Target, the PTS galactitol transporter subunit IIB from the Terrabacteria group: MKKKVIVACGGAVATSTVAANAVVDLAKENGIDIEIAQVRISEIGSNLPADLIVTTSKVKRDYGVPLITGMPFISGIGVEKTKAKILDVLKK

Starting design, a 67-residue minibinder: SPEDRVRSLVKAAVKIAKKVQKEAAENGKEGSDETISKINDAMLPVVEKISDKQLPLAQKLFRKAVN

The target site comprised a largely nonpolar surface, A12–V18 and M71–G78, bordered by S57, K58, K81 and K85. Binder helix 2 initially lay against target S57, K58, M71, I77 and K81, while helix 3 reached A12–T15, V18, F73 and I77. All structures and binding effects described here came from computation rather than experiment.

## Candidate 1

V47L+L55V made the modelled interaction much stronger. On helix 2, the longer L47 kept target M71 and also reached T15, while V55 on helix 3 retained target A14 and T15. Binder M43 gained target M71 and I74, and binder D41 formed a salt bridge to K58. Both mutations entered the parent sequence, the design on which subsequent changes were made.

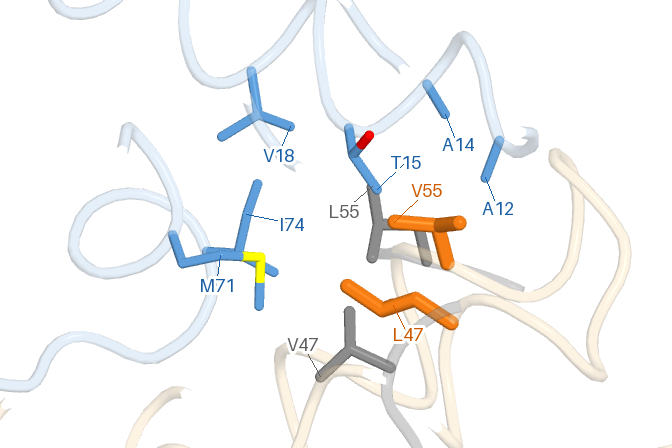
V47L+L55V near target A14, T15 and M71, with old side chains gray, new ones orange and target residues blue. The close-ups each come from a single predicted structure, whose polar contacts are dashed; the text goes by what most predictions agree on, which may be fewer bonds.

## Candidate 2

With D52F+Q59R, the modelled interaction became much weaker. On helix 3, D52 had hydrogen-bonded to the backbone of target V13 and A14, whereas F52 merely rested against A14 and T17. R59 kept the bond to the target I74 backbone, making position 52 the likelier cause.

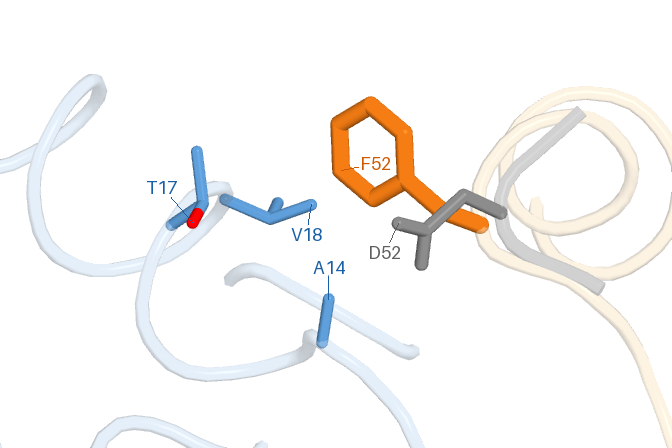
D52F near target A14, T17 and V18, with the old binder overlaid on the new pose.

## Candidate 3

Q59F weakened the modelled interaction. The ring contacted target M71, I74 and S75, but the hydrogen bond to I74 disappeared. Binder M43 lost those same target residues, suggesting that the ring displaced existing packing.

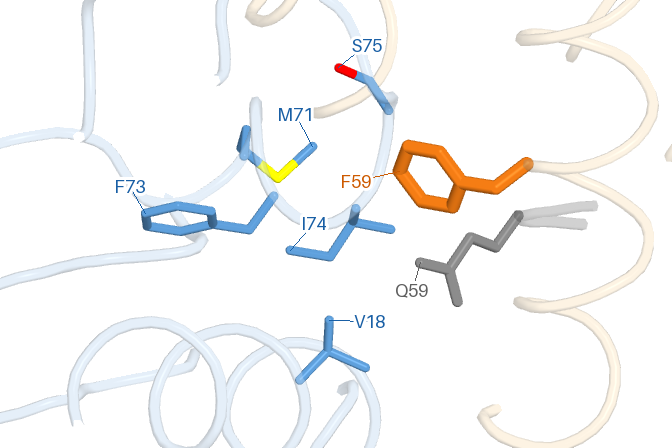
Q59F beside target M71, I74 and S75.

## Candidate 4

D41M+D52T+F62L gave a much weaker modelled interaction. M41 touched target K58 but could not pair with its charge, T52 bonded to the A14 backbone but not V13, and L62 on helix 3 still met S75. The pose shifted, and the individual effects could not be separated.

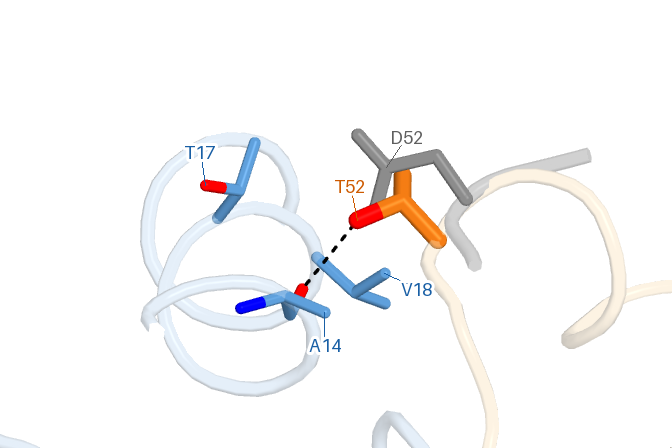
D52T near target A14 and V18, with the old binder overlaid on the new pose.

## Candidate 5

N40T+L47F+F62L greatly weakened the modelled interaction. On helix 2, N40 had hydrogen-bonded to target S75 and the I77 backbone; the shorter T40 only contacted M71. F47 added target I74 and L62 kept S75, so the lost bonds were a plausible, unproven cause.

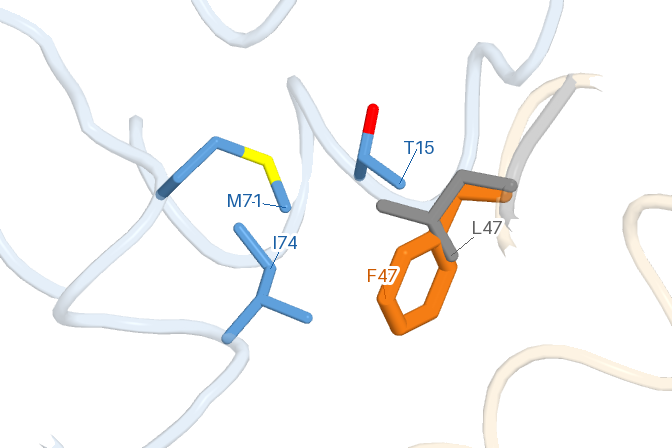
L47F beside target T15, M71 and I74.

## Candidate 6

After S32E+D33E+N40W, the modelled interaction was much weaker. Loop residue 32 lost a marginal contact with target K81, and E33 lacked the salt bridge to it. The bulky W40 spread over target T56–K58 and M71 without either of asparagine's hydrogen bonds.

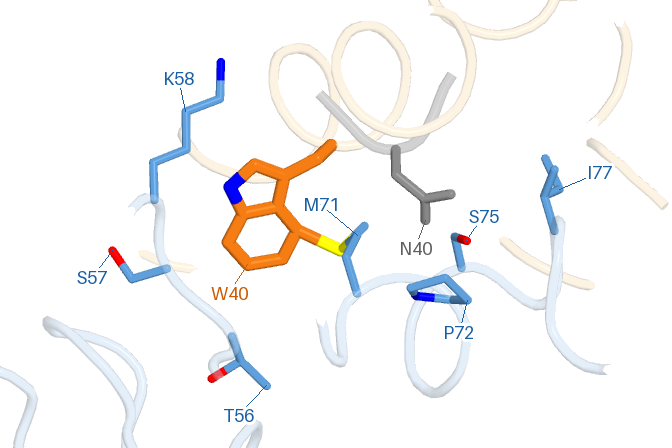
N40W among target T56–K58, M71, S75 and I77.

## Candidate 7

D33Q+I36A+F62G left the modelled interaction far weaker. The original residues had supplied a salt bridge to target K81 and packing against G78 and S75. The mutations removed both charge and bulk, but the binder could not be placed reliably, so its new contacts were unknown.

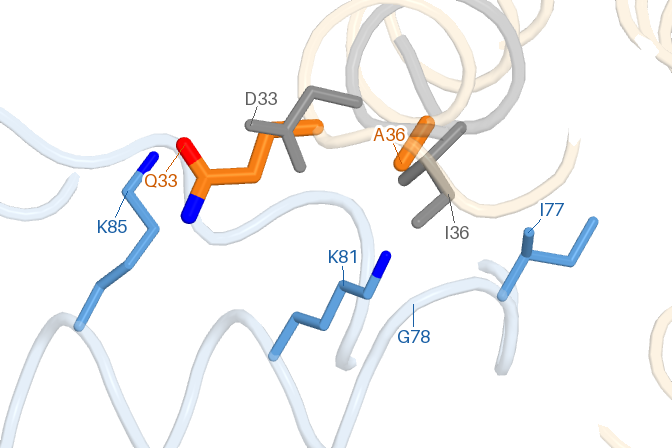
D33Q+I36A near target I77, G78, K81 and K85.

## Candidate 8

D52F alone made the modelled interaction much weaker. The ring only grazed target A14, and the backbone bonds to V13 and A14 vanished. A small carboxylate can accept hydrogen bonds from backbone NH groups and phenylalanine cannot, which probably explained candidate 2 as well.

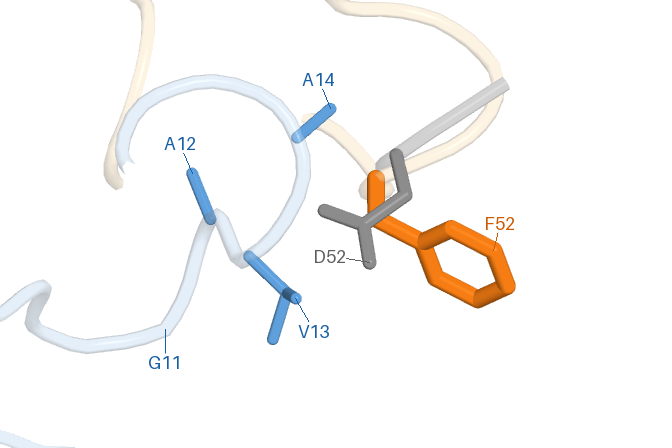
D52F beside target G11–A14.

## Candidate 9

V55L strengthened the modelled interaction and was carried forward. Both residues contacted target A14 and T15, so the contacts did not explain the gain, although leucine generally suits a helix better. After this reversion, the parent sequence differed from the start only by V47L, which therefore accounted for the gain in candidate 1.

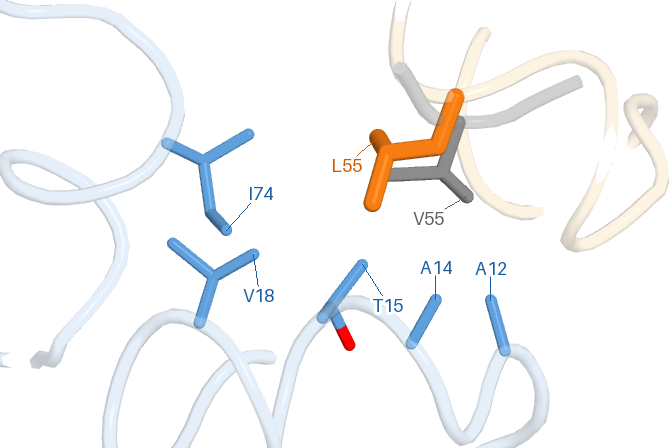
V55L near target A14, T15 and V18.

## Candidate 10

K60S left the modelled interaction essentially unchanged and was not kept. Neither side chain at this helix 3 position engaged the target consistently.

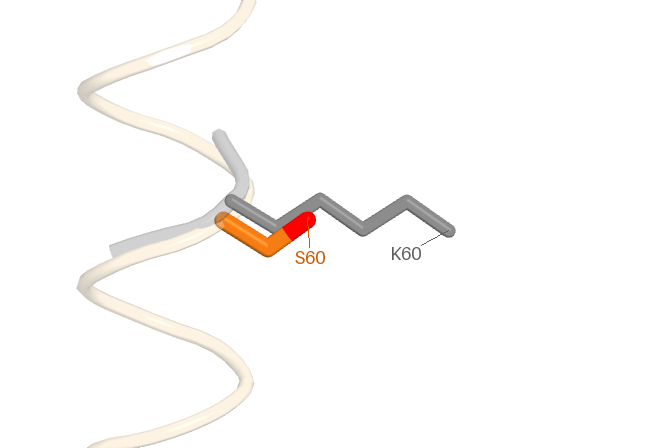
K60S, with no target residue close enough to draw.

## Candidate 11

L55Y+F62L sharply weakened the modelled interaction. Y55 kept target A14 and T15 and added I74, while L62 only brushed I74 and S75. Binder D52 lost its bond to V13 and binder D41 its salt bridge, perhaps because the larger tyrosine disturbed the fit.

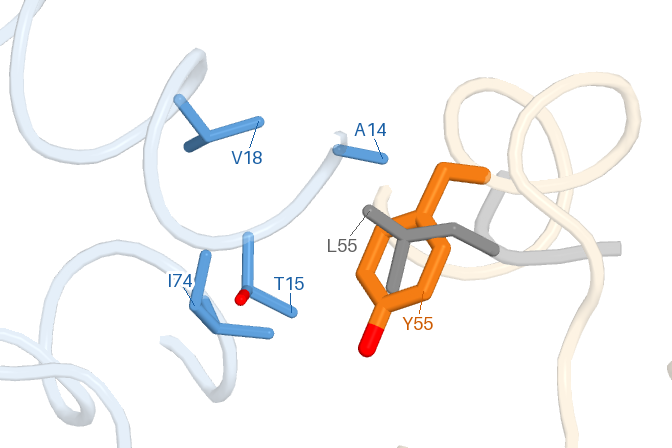
L55Y beside target A14, T15 and I74.

## Candidate 12

With G31D+N67Q, the modelled interaction stayed about the same, and neither loop mutation was retained. Position 31 bonded to target K81 through its backbone, which aspartate preserved, and position 67 remained at the fringe near I77.

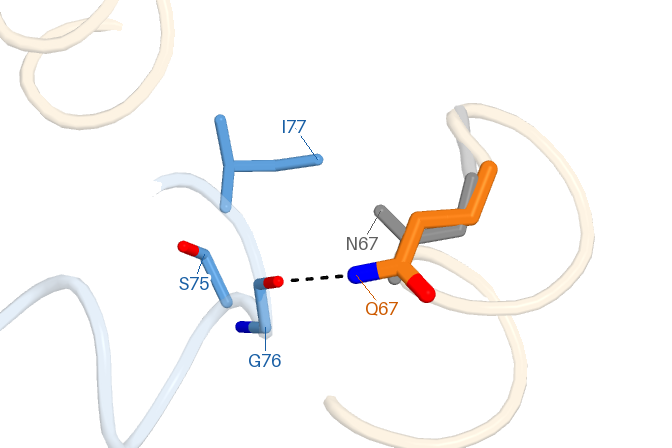
N67Q near target S75, G76 and I77.

## Candidate 13

N67A made no appreciable difference to the modelled interaction and was not adopted. Like asparagine, alanine only skimmed the target around G76 and I77, suggesting that this terminal side chain contributed little.

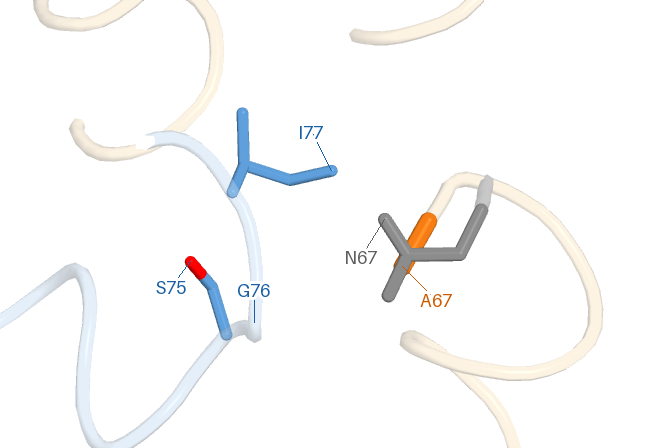
N67A near target S75, G76 and I77.

## Candidate 14

M43Q produced a weaker modelled interaction. On helix 2, Q43 kept target M71 and added S75, so lost contact was not the explanation. A polar amide may have been costly to bury against this nonpolar surface.

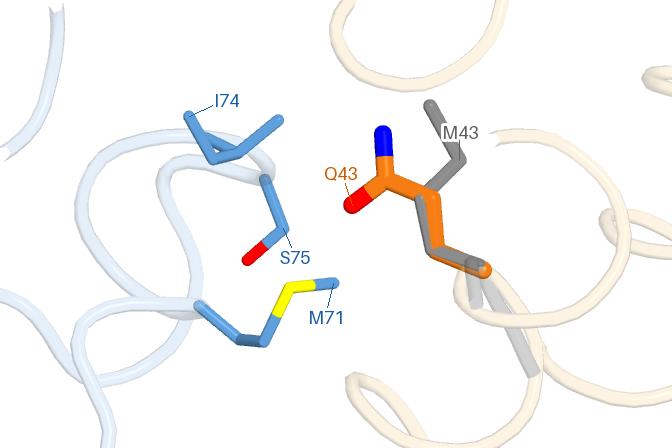
M43Q beside target M71, I74 and S75.

## Candidate 15

D33E had little effect on the modelled interaction, and the parent sequence kept D33. Aspartate had paired with target K81 and K85, and glutamate paired with K85 alone. Keeping a negative charge near these lysines appeared sufficient.

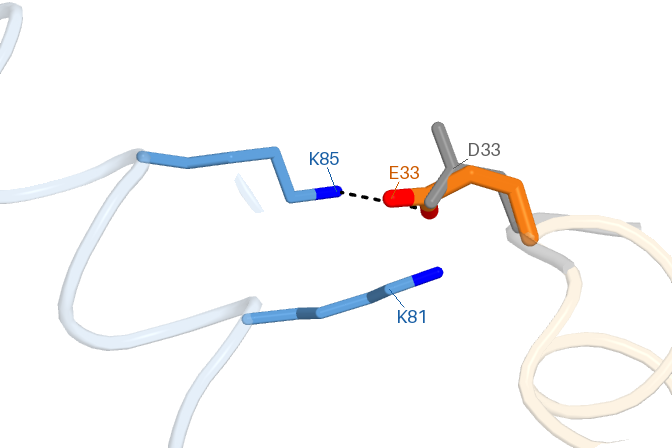
D33E near target K81 and K85.

## Candidate 16

D41E+F62S+R63H made the modelled interaction far weaker. E41 preserved the salt bridge to target K58, but the small S62 scarcely reached S75. On helix 3, R63 had hydrogen-bonded to the backbone of target F73 and I74, whereas the shorter H63 made no lasting contact. The helix 3 mutations were thus the likelier causes.

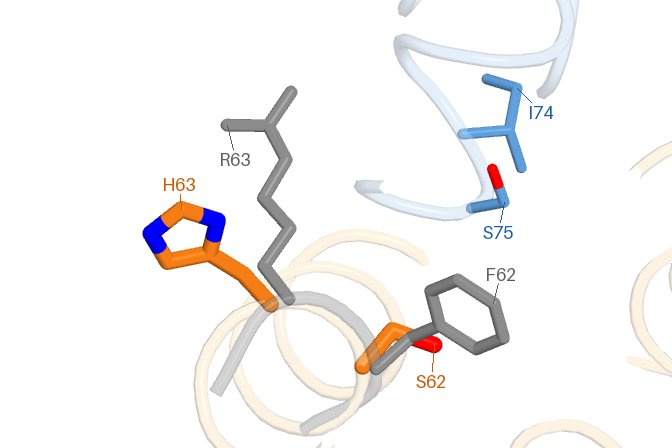
F62S+R63H near target I74 and S75, with the old binder overlaid on the new pose.

## Candidate 17

M43F+Q59M+V66M gave a stronger modelled interaction, and all three joined the parent sequence. F43 lay against target I74 and S75 instead of M71. M59 gave up the hydrogen bond to target I74 but still contacted it and added V18, while M66 met I77 more lightly than valine had. Better nonpolar coverage around I74 may have helped, but no single mutation could be credited.

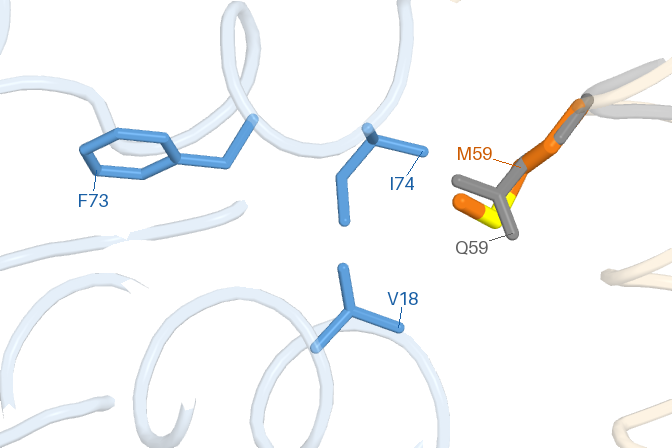
Q59M beside target V18, F73 and I74.

## Candidate 18

With I36L+N40V+R63L, the modelled interaction weakened greatly, and no dependable pose emerged. I36 had contacted target G78 and K81. Nonpolar side chains at 40 and 63 could not reproduce the hydrogen bonds to the target F73–I77 segment, a likely contributor.

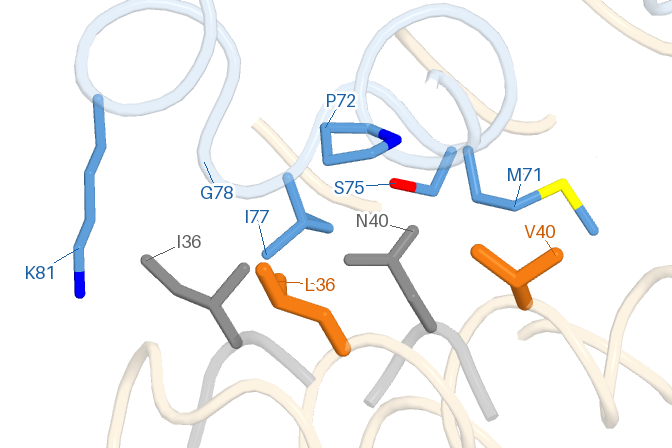
I36L+N40V near target M71, S75, I77, G78 and K81.

## Candidate 19

N40F alone yielded a much weaker modelled interaction. The ring contacted target M71 and I74, but the hydrogen bonds to S75 and I77 were lost. Together with the threonine, tryptophan and valine candidates, this suggested that the position depended on asparagine's precisely placed amide.

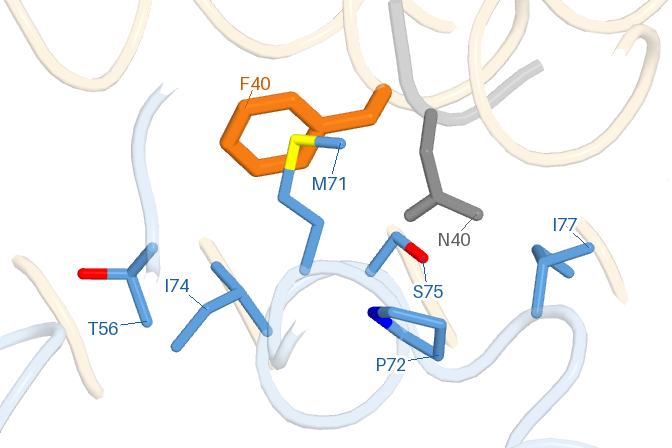
N40F among target M71, I74, S75 and I77.

## Final design and target preferences

The best design was candidate 17: SPEDRVRSLVKAAVKIAKKVQKEAAENGKEGSDETISKINDAFLPVLEKISDKQLPLAMKLFRKAMN

It carried M43F+V47L+Q59M+V66M relative to the start. Its modelled interaction was much stronger, and its interface was predicted with confidence.

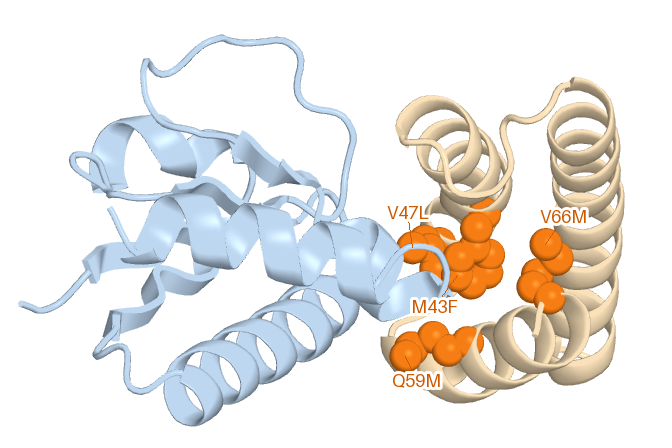
The final complex, with the target pale blue, the binder pale orange and side chains that differ from the start as orange spheres.

The predictions favored a nonpolar center held by precise polar contacts. Binder F43, L44, L47 and M59 covered target M71, I74 and V18, with I36 and I39 against G78 and I77, and F62 against S75. Leucine was preferred to valine at 47 and, opposite target A14 and T15, at 55. The favored hydrogen bonds ran from binder N40 to target S75 and I77, from D52 to the V13 and A14 backbone and, on less direct evidence, from R63 to the F73 and I74 backbone. Acidic residues at 33 and 41 complemented the bordering target lysines, while positions 31, 60 and 67 tolerated the changes tried.

The predictions disfavored replacing N40 or D52, especially with aromatic residues, and placing glutamine at 43 or phenylalanine at 59. Tyrosine at 55 and smaller residues at 62 also accompanied weaker predicted binding, although they were tried only in combinations.